Designing a minibinder against dihydrofolate reductase

The target is dihydrofolate reductase from Actinomycetes, an enzyme of folate metabolism. Its binding site combines strands, helices and loops, with many aromatic side chains and several acidic ones.

Target sequence: MTRDRSWTGRAFLGMSLDGFIAGPGGDLTFLESEPGKGRHTATGTEHPALVWETFFPQIDTLLMGRATYEKVLTFGDWPFPGLRVFVLSGSLPDDQPNARVVRSLAEAQDALAAAGASQVYVDGGRTVQAFLAEGWLDELTVSILPIVIGEGIPLFGPGARAELAVRGAHVTEDGLTRVTYDVLSSE

The starting binder has 66 residues: GYLNKEEWLELLKGAGSEAKRILSAIPDEEFDSMPFMEKLAYLMKNAESPSKAERLAISVFQSISL

Predicted starting complex, target first:
């Protein structure tokens, strides 16, 4: 009944109405689009969703896959000097100067706890889906753009299941519907 | 070094029109010398609205995670 994690898994993403976090080839043009500009009807909200300016300062740890880590290394100097960074990889060498390598989700759980991680941010379809499947995604904020793009990289894959409780929601002046969910344990 | 303006815009994978507008008003050497998270903070501070600031942050982190 006990244990398990001393830390909270959190994601904050934009997506199309039909559930894609990117178009084909990783295209993010839709995230900046203004479909329906001038046609939206603003609504009030009693319990707003999280916004980035309150979400991101709460994060103390990033967990990413090897592909993400290798992309970050191309930026020149290390971009995240104030955050713990963990890289999930079976093959990356252990001696990374700016990140801790973990070889499995079980190792990641132990290493995160031992490092004192509290607020763990994940992004991307694969890492978010892995956290969901393992029961590690506790909080999900999505900004839903008022667009159907029909194909791309989905937030969730086939067979994903979870029950969610709405913590808050609001509609932005530019027509994004944002919801913050608590992700409920399946066990 | 740090990412220059063009590399930053390439990072945004087509979600860069607001960043491009903001970057037109700062000298290259001033922006190019900022650490990564300071670059993001600068762009968010100068975005036209809070929603556009958030879209910049979302796009950066989604791009690096795809």

All structures here are computed, and so is every verdict on whether binding rises, falls or holds; nothing is measured. The binder's last helix lies against target Phe12, Trp52 and Tyr121, while earlier segments meet target Leu28, Glu32 and Phe75. Mutations are always in the binder, and each design is built on and compared with the running best, initially the starting binder.

What does Tyr2Asp + Leu11Glu do? Tyr2, in the opening loop, rests against target Asp77, and Leu11, in the first helix, against target Phe75.

Result: Predicted affinity is lower, and the pair is dropped. Asp2 puts a negative charge near target Asp77, while Glu11 still touches the Phe75 ring. Repulsion and a poorer hydrophobic match are both plausible, but cannot be separated.

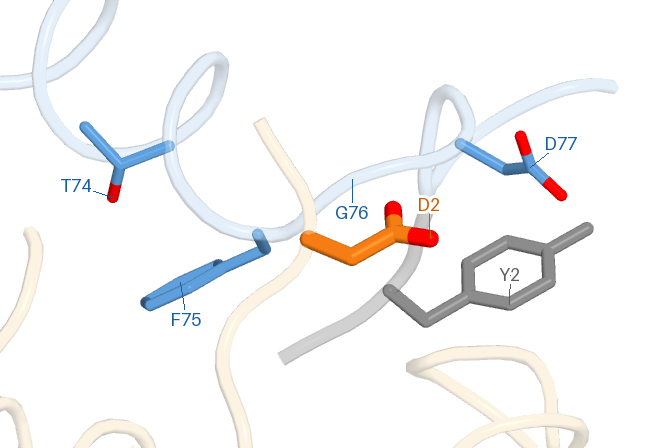
Tyr2Asp near target Phe75 and Asp77, with the old binder overlaid on the new pose, the old side chain gray, the new one orange and target residues blue. Each close-up shows one of several predicted models, with close polar atoms joined by dashes; the description keeps to bonds found in a majority of the models.

How does Ala57Arg fare? Ala57, in the last helix, touches target Trp52.

Result: The mutation is predicted to be tolerated, with no clear gain, so Ala57 stays. Arginine reaches both target Phe12 and Trp52. Its flexible stem may lie along the rings while keeping the charge out of the way.

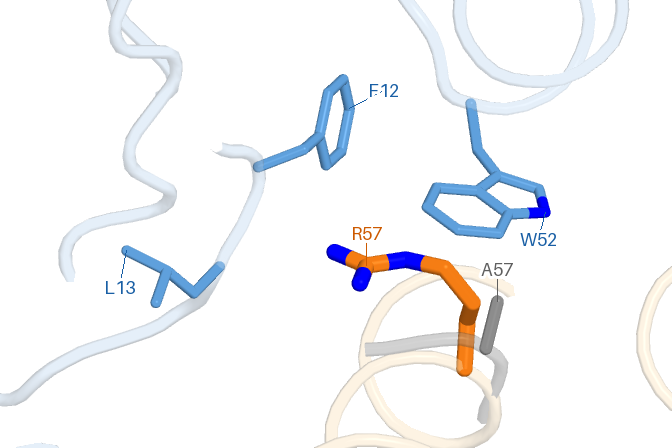
Ala57Arg with target Phe12, Leu13 and Trp52.

What about Leu11Glu + Phe36Asn? Leu11 contacts target Phe75, and Phe36, in the fourth helix, sits against target Phe75, Pro79 and Phe80.

Result: This design is far less likely to bind, by the model, and is discarded. Glu11 forms a salt bridge with target Lys71, and Asn36 hydrogen-bonds to target Asp77 and the Phe75 backbone but loses Phe80. The new polar bonds may not repay the cost of stripping water from these groups beside a greasy patch.

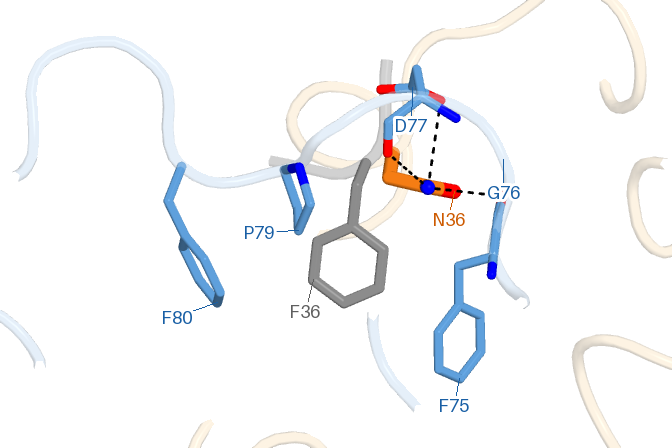
Phe36Asn with target Phe75, Asp77, Pro79 and Phe80.

What happens with Phe36Ala? It removes the ring that meets target Phe75, Pro79 and Phe80.

Result: The change is predicted to be harmless, though no improvement, and Phe36 is retained. Ala36 still touches target Phe75 and its backbone bonds to Asp77, while binder Met37 picks up target Pro79. The ring appears dispensable, perhaps because its neighbour partly covers for it.

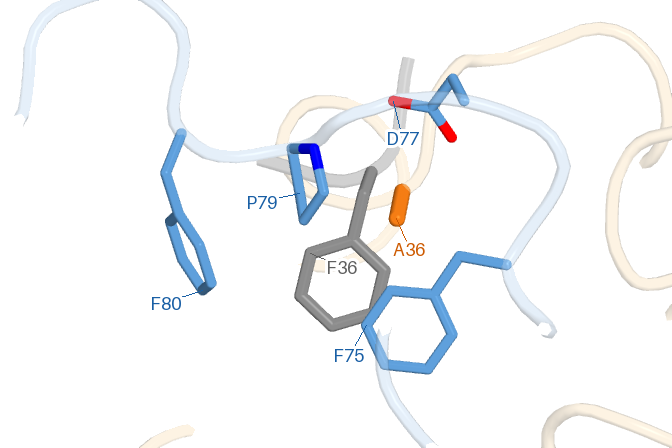
Phe36Ala with target Phe75, Asp77, Pro79 and Phe80.

How does Leu3Phe + Glu54Leu compare? Leu3, in the opening loop, touches target Phe75. Glu54, in the last helix, contacts target Val51 and Trp52, hydrogen-bonds to the Trp52 backbone and forms a salt bridge with Arg178.

Result: Predicted affinity is higher, and this becomes the running best. Phe3 keeps the contact with target Phe75. Leu54 gives up the polar bonds and settles against target Phe12 and Arg178. A nonpolar side chain may suit that partly aromatic spot, though this design alone cannot assign the credit.

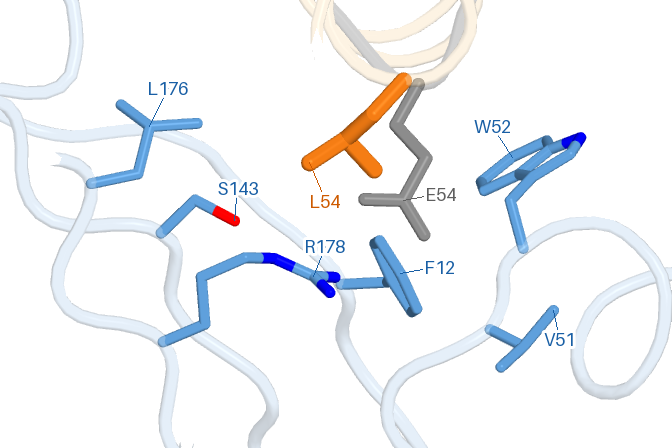
Glu54Leu with target Phe12, Val51, Trp52 and Arg178.

What is the effect of Leu11Ala? Leu11 leans on target Phe75 from the first helix.

Result: Predicted affinity is about unchanged, and Leu11 stays. Ala11 has no consistent contact with the target, so the leucine's contact seems to add little. The earlier losses involving Leu11Glu may therefore reflect the added charge or the accompanying mutations.

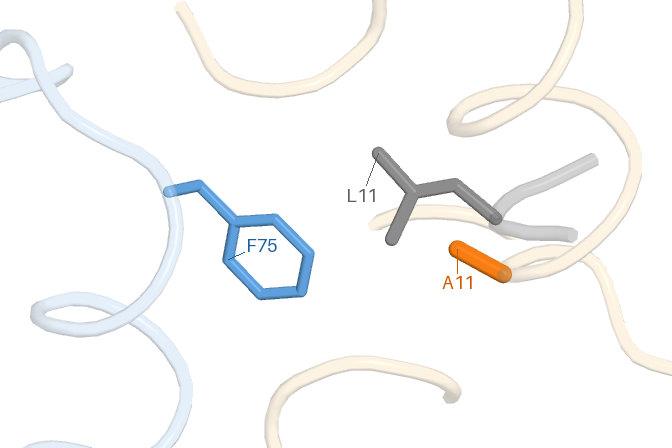
Leu11Ala beside target Phe75.

And Ser59Asp? Ser59, in the last helix, only grazes target Leu28 and Leu31.

Result: The mutation is predicted to be severely damaging and is rejected. Asp59 also just brushes those leucines, so its contacts explain little. A likely cost is confining a carboxylate beside nonpolar side chains with no positive partner.

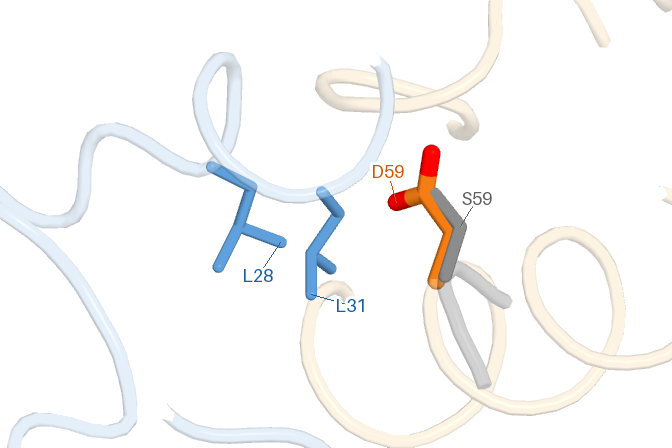
Ser59Asp with target Leu28 and Leu31.

What comes of Gly14Ala + Phe61Met? Gly14, in a loop, shares a backbone hydrogen bond with target Glu32. Phe61, in the last helix, nestles among target Trp52, Phe56, Phe80 and Tyr121.

Result: The design is a poorer predicted binder and is set aside. Ala14 trades its hydrogen bond for contact with target Thr29, and Met61 loses target Phe56. Methionine may fill the aromatic pocket less well than a ring, but the loop change could also be responsible.

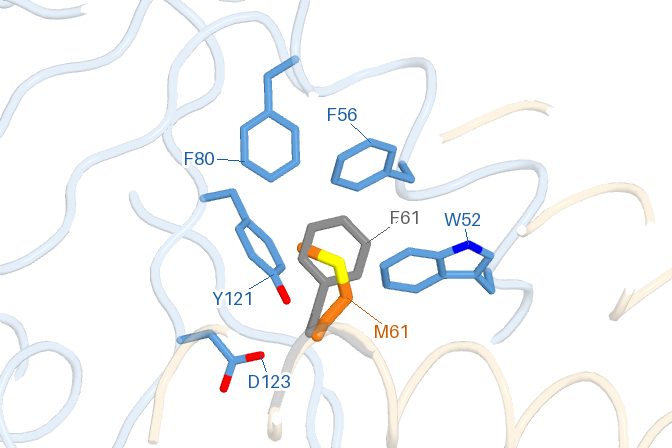
Phe61Met with target Trp52, Phe56, Phe80 and Tyr121.

How does Glu18Val + Phe36His do? Glu18, in the second helix, is only just in reach of target Glu32, while Phe36 contacts target Phe75 and Pro79.

Result: Binding is far less likely, by the model, and neither mutation is kept. The binder cannot be placed reliably, so there are no new contacts to interpret. Valine could weaken its helix, or polar histidine could suit the hydrophobic patch poorly; both are guesses.

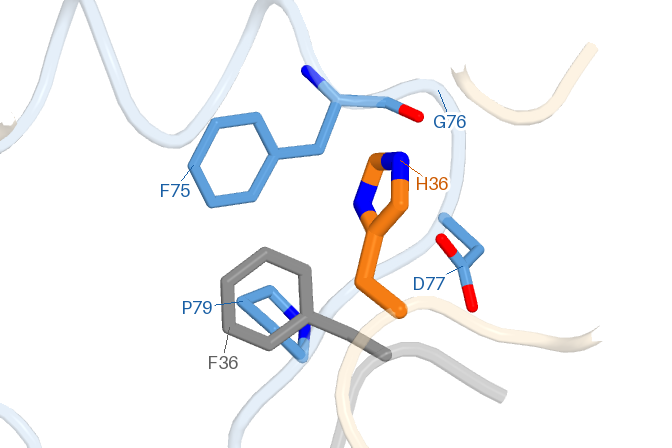
Phe36His with target Phe75, Gly76, Asp77 and Pro79.

What does Phe3Leu do? Phe3 lies against target Phe75, and this mutation restores the starting residue while leaving Leu54 in place.

Result: The reversal is predicted to be advantageous and gives a new running best. Leu3 still touches target Phe75, and binder Lys13 regains its backbone hydrogen bond and contact with target Leu28. The smaller side chain may let this end of the binder sit more comfortably. It also points to Glu54Leu as the source of the earlier gain.

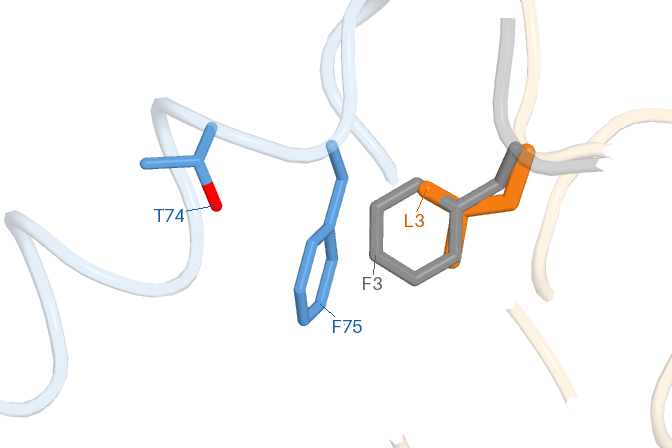
Phe3Leu with target Thr74 and Phe75.

What about Leu12Met + Ser17Asp? Leu12, in the first helix, skims target Leu28. Ser17, in the second, hydrogen-bonds to target Glu32 through both backbone and side chain.

Result: Predicted affinity is much lower, so the pair is dropped. Met12 makes no lasting target contact. Asp17 keeps the backbone bond, but replaces a hydroxyl donor with a negative charge beside target Glu32. That mismatch is a likely cause, although Met12 might also disturb the fold.

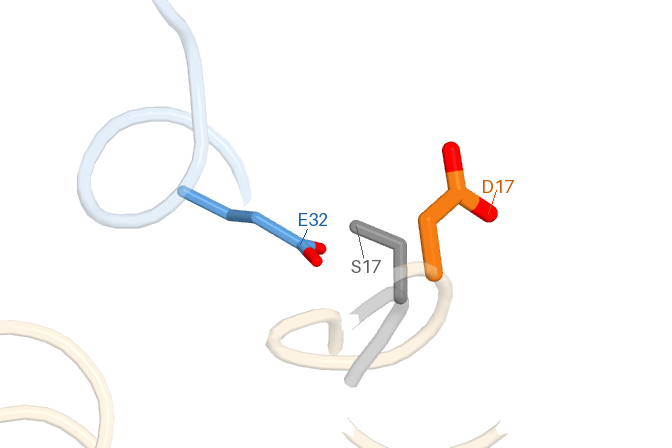
Ser17Asp beside target Glu32.

How does Ala57Phe fare? It places a ring where alanine touches target Trp52.

Result: This is a far poorer predicted binder, and Ala57 remains. Phe57 contacts target Phe12 and Trp52, as the tolerated arginine did, so neither contacts nor size alone explain the loss. A rigid ring may crowd a space that a flexible chain can bend out of.

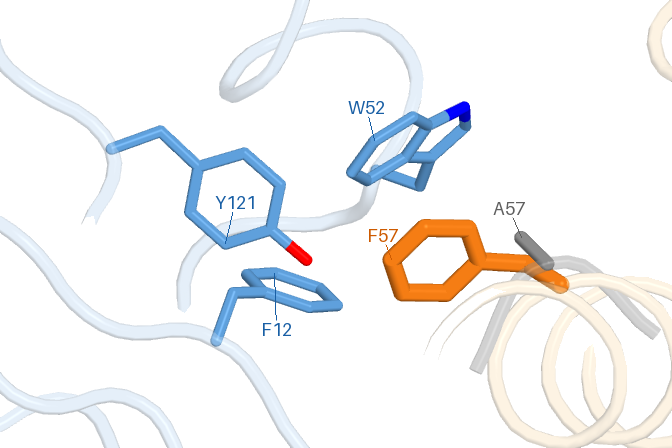
Ala57Phe with target Phe12, Trp52 and Tyr121.

What happens with Ala57Val + Ser59Asp? Both sit in the last helix, Ala57 against target Trp52 and Ser59 at the fringe of target Leu28 and Leu31.

Result: The combination is predicted to be very harmful and is discarded. Val57 keeps target Trp52, and Asp59 now presses against target Leu31. Ser59Asp alone already caused a large predicted loss, so it is the likely culprit, leaving valine's effect unknown.

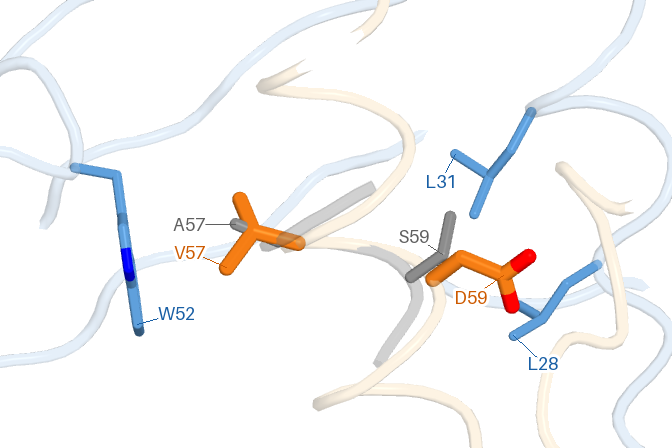
Ala57Val + Ser59Asp with target Leu28, Leu31 and Trp52.

What is the effect of Ile64Val? Ile64, late in the last helix, touches target Phe75, and its backbone hydrogen-bonds to target Thr68.

Result: The model finds binding about as likely as before, and Ile64 stays. Val64 loses the hydrogen bond but holds on to target Phe75, suggesting that a slightly smaller hydrophobic side chain is enough.

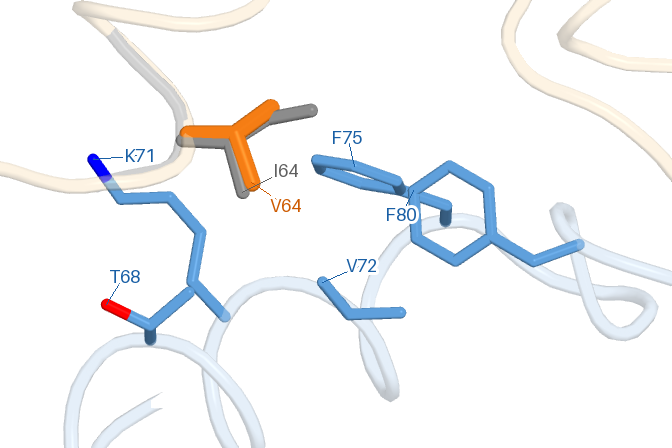
Ile64Val with target Thr68, Lys71, Val72 and Phe75.

How does Glu18Asn + Gln62Thr compare? The Glu18 backbone bonds to target Glu32. Gln62, in the last helix, contacts target Leu13 and Gly14, hydrogen-bonds to the backbones of Gly14 and Ile21, and bonds to Asp123 through its own backbone.

Result: Predicted affinity falls sharply, and the pair is rejected. Asn18 adds a side-chain hydrogen bond to target Glu32, but Thr62 loses the whole glutamine network and touches only target Leu28. Threonine is probably too short to reach those backbone groups, though it is not tested alone.

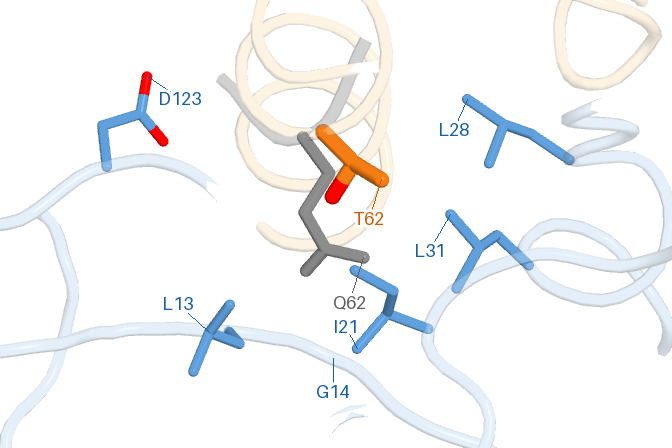
Gln62Thr with target Leu13, Gly14, Ile21, Leu28 and Asp123.

The overall best is the starting binder with just Glu54Leu. It is a better predicted binder than the start, with a confidently modelled interface.

Final sequence: GYLNKEEWLELLKGAGSEAKRILSAIPDEEFDSMPFMEKLAYLMKNAESPSKALRLAISVFQSISL

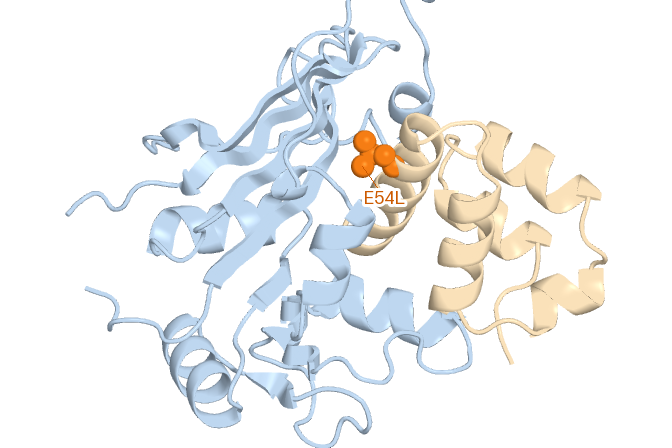
The final complex, with the target pale blue, the binder pale orange and the changed side chain, Leu54, as orange spheres.

The predictions favor a binder whose last helix carries much of the interface. Binder position 54 prefers leucine against target Phe12 and Arg178, even at the cost of a salt bridge. On the weaker evidence of paired mutations, the model favors Phe61 in the target's aromatic pocket, the long amide of Gln62 for reaching the target backbone, and Ser17 as a hydrogen-bond donor to target Glu32. Binder Arg55, Ile58 and Leu66 also make extensive contacts but are untested.

Around target Phe75, extra bulk brings no predicted benefit: binder position 3 does better with leucine than phenylalanine, positions 11 and 36 accept alanine, and 64 accepts valine. The clearest things to avoid in the binder are aspartate at 59 and phenylalanine at 57, where small Ser59 and Ala57 serve well. More tentatively, the predictions discourage acidic side chains facing target Glu32 or Asp77, and polar ones against the target's Phe75 patch.